The site on this target posed a mixed chemical problem: along a helix and the neighbouring strands, aliphatic side chains lay among acidic, basic and neutral polar groups. A binder had to cover the hydrocarbon without burying polar atoms that were left unpaired. The target was a DprA winged helix domain-containing protein from Mycobacterium sp. 1245111.1, and the binder was an antibody Fv, numbered sequentially along each chain. All structures and binding effects described here were computed, not measured.

Target sequence: MAGSRRTGCAKQGEPMSTSANGDELGAQVLNLLQAKDQPLGSILRALAAQGVSRAVASNTIDTLIHQGRIVVTDQRRVQLVRNQPAEAAG

Starting design: VH: EVQLVESGGGLVQPGGSLRLSCAASGFSFSISVIHWVRQAPGKGLEWVASIYPILGLTYYADSVKGRFTISADTSKNTAYLQMNSLRAEDTAVYYCARTTPNGDIEYWGQGTLVTVSS VL: DIQMTQSPSSLSASVGDRVTITCRASQSIGNFLAWYQQKPGKAPKLLIYSANNRQSGVPSRFSGSRSGTDFTLTISSLQPEDFATYYCQQYSNHRNTFGQGTKVEIK

Co-folded model of the target and the binder:
């Protein structure tokens, strides 16, 4: 890579804490949802209060959605994905 | 019923541009994750791009970064893939797909063929 | 980047055979792995998600398992409609990655 030039490098997000800290932030989001679903805005504000940038918070939430661990409803509430009954493969 | 219908494929010269459309119905488009996955003739599946509309983030495979742009118009329930600076290796059937709540890809369109050839 | 190495690339089998297809992830992906079946001219069809959960409507002869970063799709008794190409796909991060595919052909 021509490390001195940035215009030819299409990077998304910052990889700085994507491994360990990303797992930690994901777990924090899941913990916030243990008792009940939450408005999306409430999750984002809770992360912001801990100094988490909006970019990192957004990536954390997208990762959890992508993994199938949370969903966002039509009313913009974040819910844990409950496992399906064991008899169904779906 | 969930339906995804791709359109906009065709023959284009190297260096050219093409825009694919994915018309969606039967689900809440504005909160859905939409993917483009392609398959070159006789080859395997390759993820291309994703859009997560709730937070407005997009993600791209390294092979298409800087050349392809995924977008969505929720008023039309349609996702798009703008493909610029096309190369012969971009020749493929392009599938539009939707992630289930479990994170896997269950719903696929029928695909639209893009051929990049002189 | 997470790489998915799928093997074999092809195999020949008879109806009734037990067929096993493997995928190895280049790093930990947890259980975030799916298996797809694809027939010529058709879009892929989801068989297994979360490593070992069968999708609704998928016959019980299909099963998935995990050992560390090694994942296996097993067809316990191959049927005529199972001759197809099979793909694994990791979804542990936003960079979805598919294996190269395994073509299952009639012997």
């Amino acid at each position: 890579m021509a490390g001195s030039r940035r215009t030819g490098c299409a990077k998304q997000g910052e990889p700085m804490s994507t491994s360990a800290n990303g797992d930690e932030l994901g777990a924090q989001v899941l913990n916030l949802l243990q008792a009940k679903d939450q408005p999306l805005g409430s999750i984002l504000r809770a992360l912001a209060a801990q100094g988490v940038s909006r970019a990192v918070a957004s990536n954390t939430i997208d990762t959890l959605i992508h993994q199938g661990r949370i969903v966002v409803t039509d009313q913009r509430r974040v819910q844990l994905v409950r496992n399906q009954p064991a008899e169904a493969a779906g | 019923e969930v339906q995804l219908v791709e359109s906009g494929g065709g023959l284009v010269q190297p260096g050219g541009s093409l825009r694919l459309s994915c018309a969606a119905s039967g689900f809440s488009f504005s909160i859905s994750v939409i993917h483009w996955v392609r398959q070159a003739p006789g080859k395997g599946l390759e993820w291309v791009a994703s859009i997560y509309p709730i937070l407005g983030l997009t993600y791209y495979a390294d092979s298409v970064k800087g050349r392809f742009t995924i977008s969505a118009d929720t008023s039309k329930n349609t996702a798009y893939l703008q493909m610029n600076s096309l190369r012969a290796e971009d020749t493929a059937v392009y599938y539009c797909a939707r992630t289930t709540p479990n994170g896997d890809i269950e719903y696929w369109g029928q695909g639209t063929l893009v051929t990049v050839s002189s | 980047d997470i790489q998915m190495t799928q093997s074999p690339s092809s195999l020949s089998a008879s109806v009734g055979d037990r067929v096993t297809i493997t995928c190895r992830a280049s790093q930990s992906i947890g259980n975030f792995l799916a298996w797809y079946q694809q027939k010529p001219g058709k879009a892929p069809k989801l068989l297994i998600y979360s490593a070992n959960n069968r999708q609704s409507g998928v016959p019980s002869r299909f099963s998935g398992s995990r050992s560390g970063t090694d994942f296996t799709l097993t067809i316990s008794s191959l049927q005529p409609e199972d001759f197809a190409t099979y793909y694994c796909q990791q979804y542990s991060n936003h960079r979805n990655t598919f294996g190269q595919g395994t073509k299952v052909e009639i012997k």

In the starting model, heavy-chain Y52, L55, L57 and Y59 met the target helix between S58 and H66, while heavy-chain S28, I31 and I54 reached the target's V72 to R76 segment. The light chain gathered around target H66, Q67 and R69.

Light-chain F32L+S92N gave a better predicted binder than the start. L32 kept the phenylalanine's contact with target Q67 but lost that with R69, and N92 preserved the backbone hydrogen bond to Q67. These contacts did not explain the gain, and neither substitution could be credited alone. The pair was carried forward as the working design.

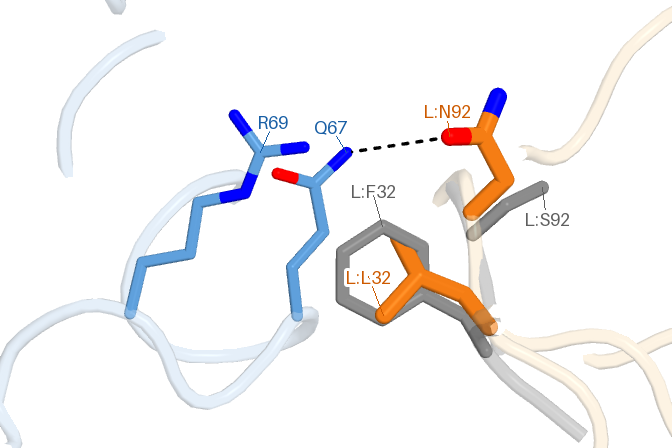
Light-chain F32L+S92N beside target Q67 and R69, with old side chains in gray, new ones in orange and target residues in blue. Only one of the repeated predictions is pictured each time, with dashes for its possible hydrogen bonds; some don't hold up in repeat predictions, and the text doesn't count them.

Heavy-chain L57F lowered predicted affinity. The leucine in CDR-H2 had rested against target S58 and D62, whereas the phenylalanine reached only S58 in a shifted pose. A rigid ring may have fitted the helix surface less well than a branched chain.

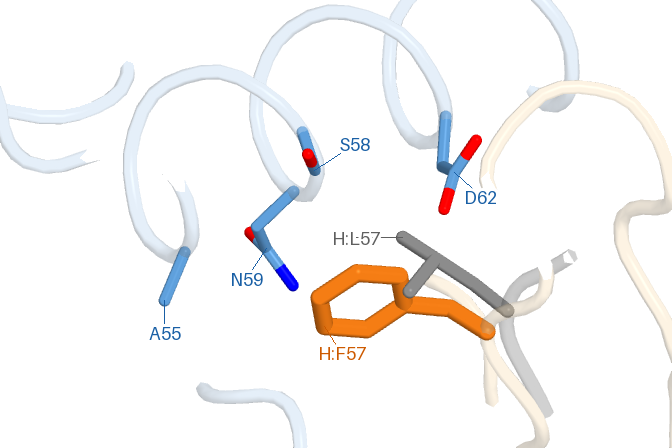
Heavy-chain L57F with target S58, N59 and D62.

With heavy-chain N102Y, computed binding went down sharply. The CDR-H3 asparagine had only grazed target Q67, G68 and V81, and the variant could not be placed reliably. There may have been little room for a ring at this edge.

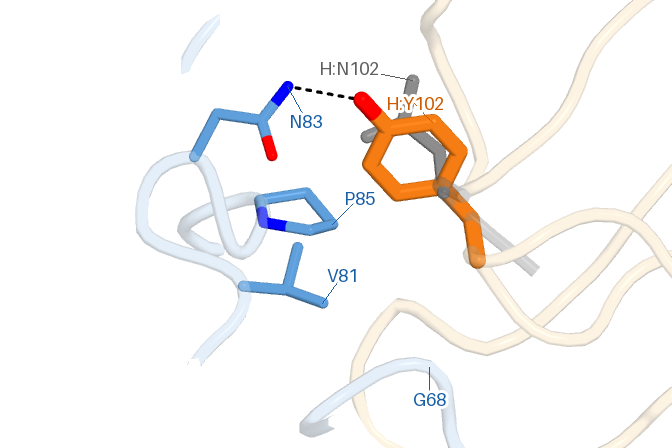
Heavy-chain N102Y near target G68, V81, N83 and P85.

Light-chain H94F ranked worse. The CDR-L3 histidine had lain against target D62, T63 and H66 and hydrogen-bonded to T63. Phenylalanine could not form that bond, a possible cost in this arrangement, although the variant's own pose was uncertain.

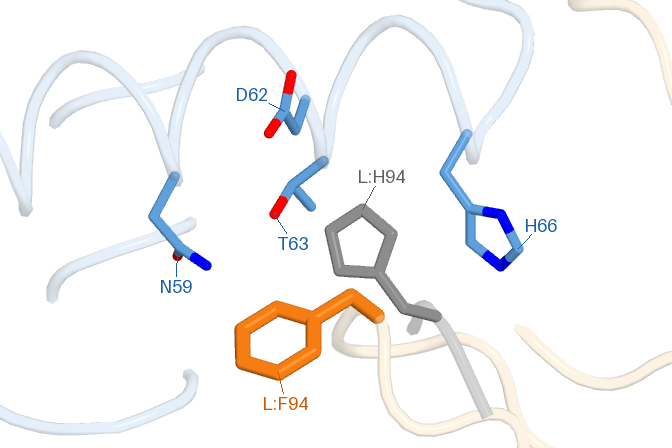
Light-chain H94F with target N59, D62, T63 and H66.

The predicted effect of heavy-chain H35N+N102S was negative. Both original residues were marginal to the interface, H35 near target H66 and N102 near target Q67, G68 and V81. No dependable pose emerged, and such faint contacts left the loss unexplained.

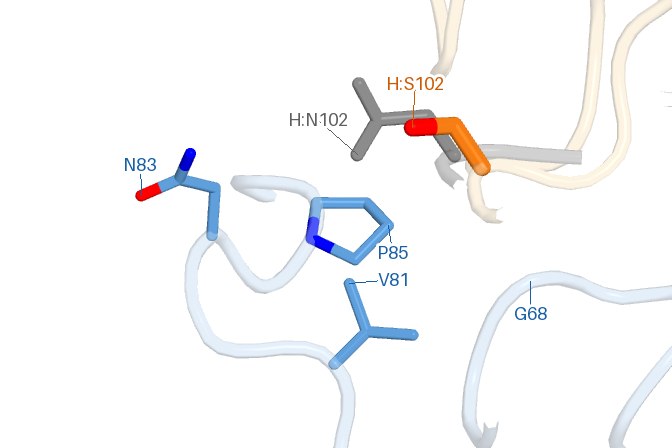
Heavy-chain N102S near target G68, V81, N83 and P85.

Light-chain N92L made a far poorer predicted binder. N92 had bonded to target Q67 through its backbone, which leucine could in principle also do, yet the variant found no convincing placement. Since serine and asparagine both supported the bond, a small polar side chain may have suited the loop or its surroundings.

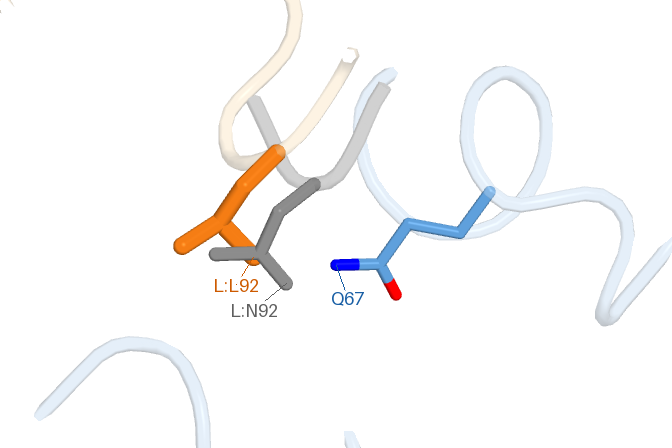
Light-chain N92L, laid onto the earlier pose, beside target Q67.

Predicted affinity fell steeply with heavy-chain N102Y+light-chain H94S. Serine removed the ring that had met target D62, T63 and H66, and the binding geometry became uncertain. N102Y had caused a large loss by itself, so the serine's share could not be judged.

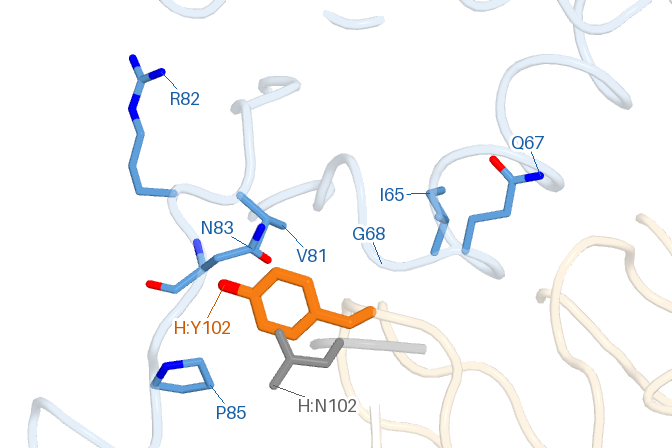
Heavy-chain N102Y, laid onto the earlier pose, near target Q67, G68, V81 and N83.

Heavy-chain P101T+light-chain Y91K left computed binding essentially unchanged. Y91 had sat against target H66 and Q67, and P101 had skimmed target G68, V71 and V81. In a different pose, K91 merely brushed target Q34 and A35, and T101 target N31 and Q34. The similar rank thus described another arrangement, and the pair was not retained.

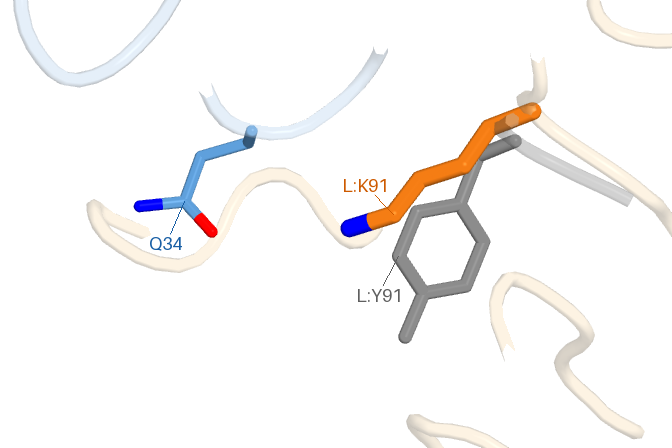
Light-chain Y91K near target Q34, with the old binder laid onto the new pose.

Heavy-chain I54V+L55I ranked worse. I54 had contacted target V72, and L55 had covered target S58, I61 and D62. The variant's placement was unreliable, but shortening one side chain and moving the other's branch point may have spoiled a close hydrophobic fit.

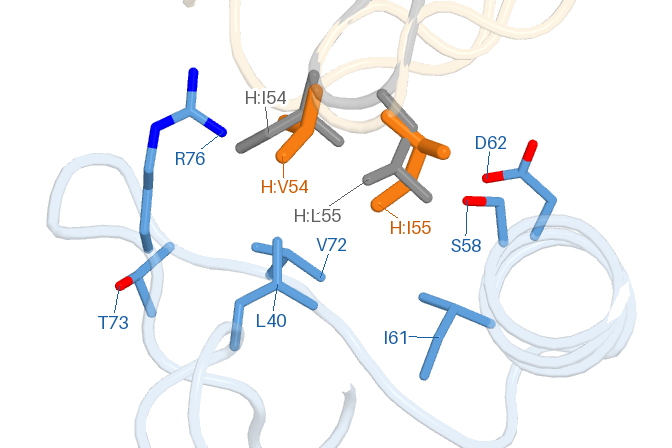
Heavy-chain I54V+L55I with target L40, S58, I61, D62 and V72.

Heavy-chain Y52R+L55F had a roughly neutral predicted effect. R52 kept the tyrosine's contact with target D62, formed a salt bridge to it and reached target I65, while F55 retained the leucine's partners. As the pose shifted, light-chain R66 paired with target E87, but heavy-chain I54 left target V72 and light-chain Y91 left target Q67. Gains and losses perhaps cancelled, and the working design stayed as it was.

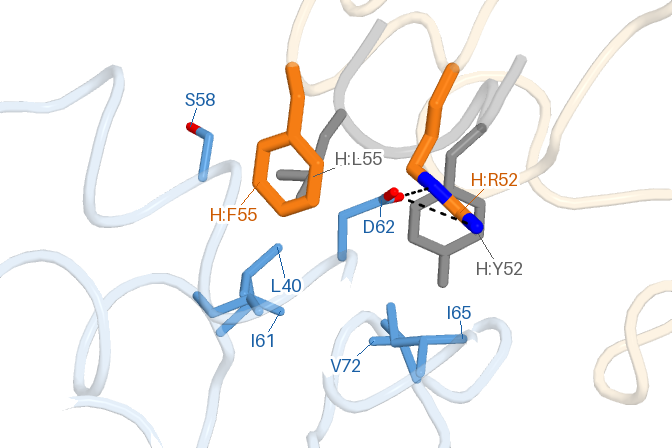
Heavy-chain Y52R+L55F with target S58, I61, D62 and I65.

Computed binding went down with heavy-chain Y52H. The tyrosine had leaned on target D62, and the histidine variant yielded no trustworthy pose. The shorter ring may have lacked the reach that tyrosine and arginine shared.

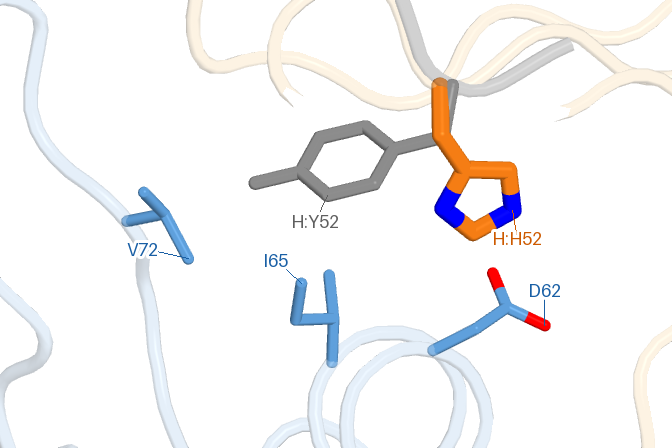
Heavy-chain Y52H with target D62, I65 and V72.

Light-chain N93W ranked far worse. N93 had made a backbone hydrogen bond to target H66, and the variant could not be positioned with confidence. The bulky indole may have prevented the close approach of CDR-L3 that this bond required.

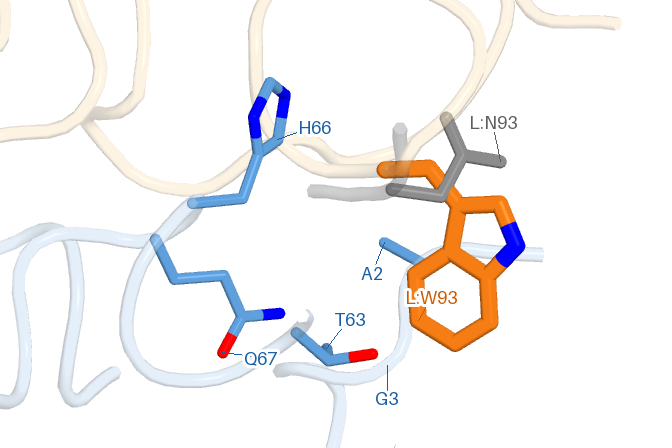
Light-chain N93W near target T63, H66 and Q67.

With heavy-chain V33R, predicted affinity rose greatly. The CDR-H1 valine had scarcely reached target I65. Arginine formed a salt bridge with target D62 and both lay against and hydrogen-bonded to target H66, so its length and charge probably turned an underused position into an anchor. In the shifted pose, heavy-chain L55 gained target L40, while light-chain L32 lost target Q67 and light-chain Y91 lost both H66 and Q67. R33 joined the working design.

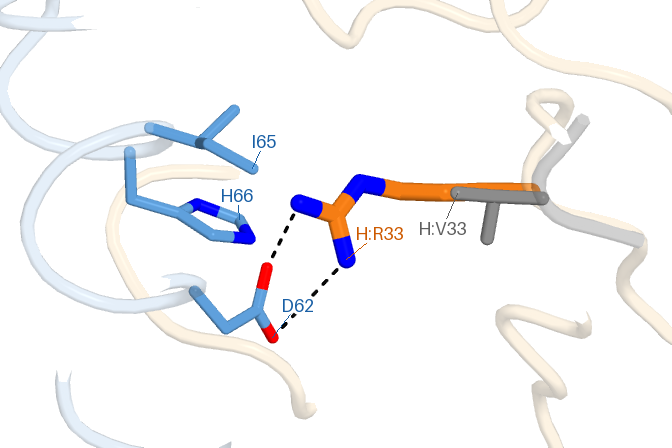
Heavy-chain V33R with target D62, I65 and H66, the old binder laid onto the new pose.

Heavy-chain R33S+L57T was a poorer predicted binder. Serine kept no persistent contact where arginine had engaged target D62 and H66, and threonine exchanged the leucine's packing along target S58, N59 and D62 for a hydrogen bond to D62. The pose moved, and new hydrogen bonds from heavy-chain Y52 to target H66 and from the heavy-chain I54 backbone to target R76 apparently did not compensate. Losing the salt bridge was a plausible cause, though not an isolated one.

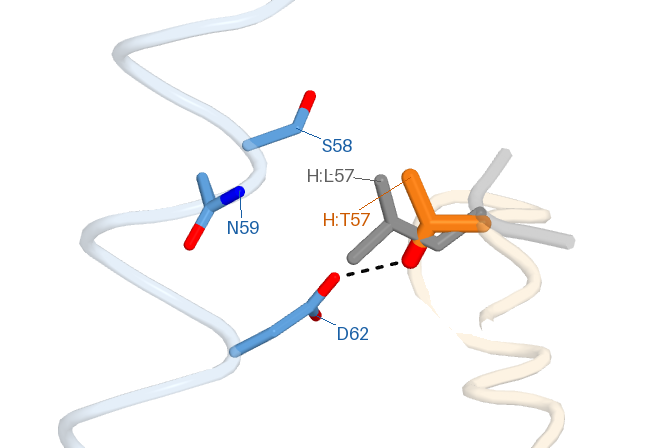
Heavy-chain L57T with target S58, N59 and D62.

Heavy-chain L57F, now in the presence of R33, had a strongly negative predicted effect. Phenylalanine touched the same target residues as leucine, S58, N59 and D62, so the contacts alone did not explain the loss. The pose shifted again, consistent with a ring that could be accommodated only by displacing the binder.

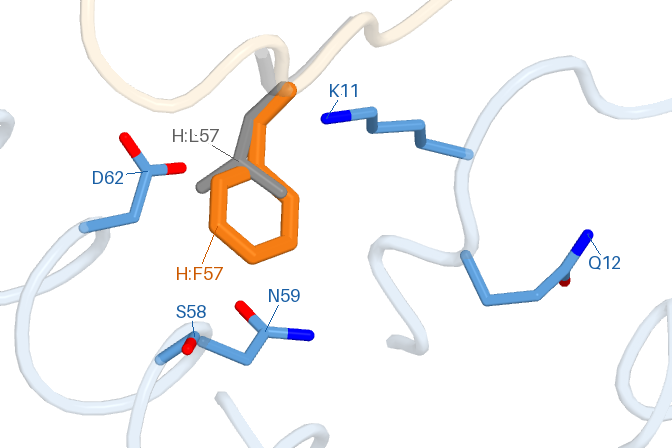
Heavy-chain L57F with target S58, N59 and D62, the old binder laid onto the new pose.

Computed binding went up with heavy-chain S30D+light-chain H94F. S30 had made no lasting contact, whereas D30 formed a salt bridge with target R76. F94 stayed against target D62 and H66 but gave up the histidine's hydrogen bonds to them. With a shift in pose, heavy-chain I31 moved from target T73 to R76. Because H94F had ranked worse earlier, the new charge pair was an attractive explanation, but the background had also changed and neither substitution was tested alone in it. Both were carried forward.

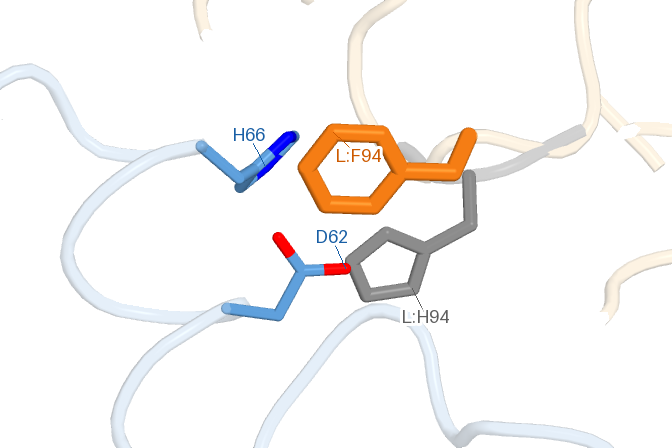
Light-chain H94F with target D62 and H66, the old binder laid onto the new pose.

Heavy-chain I54L+L57F lowered predicted affinity severely. I54 had fitted against target L40 and R76, and L57 along target S58, N59 and D62; the variant had no well-defined pose. The loss agreed with the earlier L57F designs and left the effect of I54L unresolved.

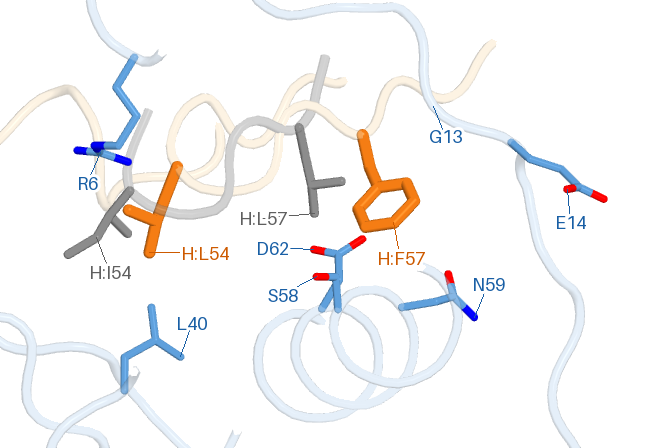
Heavy-chain I54L+L57F near target L40, S58, N59 and D62.

The best design overall therefore combined heavy-chain S30D+V33R with light-chain F32L+S92N+H94F. It was a far better predicted binder than the start, and its interface was modelled with confidence.

Final design: VH: EVQLVESGGGLVQPGGSLRLSCAASGFSFDISRIHWVRQAPGKGLEWVASIYPILGLTYYADSVKGRFTISADTSKNTAYLQMNSLRAEDTAVYYCARTTPNGDIEYWGQGTLVTVSS VL: DIQMTQSPSSLSASVGDRVTITCRASQSIGNLLAWYQQKPGKAPKLLIYSANNRQSGVPSRFSGSRSGTDFTLTISSLQPEDFATYYCQQYNNFRNTFGQGTKVEIK

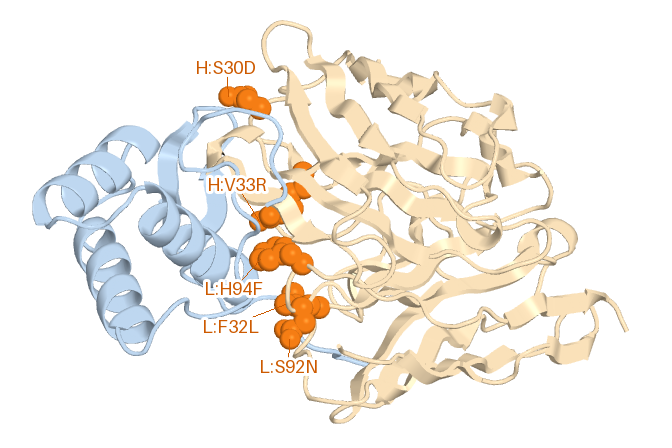
The final complex, with the target in pale blue, the binder in pale orange and the side chains that differ from the start as orange spheres.

The predictions favored a binder that paired the target's charges and fitted aliphatic side chains between them. Target D62 was central, receiving a salt bridge from heavy-chain R33, the clearest single gain, along with a hydrogen bond from heavy-chain Y59 and contact from heavy-chain Y52. At the flanks, acidic heavy-chain D30 met target R76 and basic light-chain R66 met target E87. Heavy-chain I31, I54, L55 and L57 covered target L40, the S58 to D62 stretch, D74 and R76. Target H66 took a backbone hydrogen bond from light-chain N92 and lay against light-chain F94, a residue favored only in the company of heavy-chain D30 and R33. The predictions disfavored phenylalanine at heavy-chain 57, tyrosine at heavy-chain 102, the shorter histidine at heavy-chain 52, and larger hydrophobic residues in place of the asparagines at light-chain 92 and 93.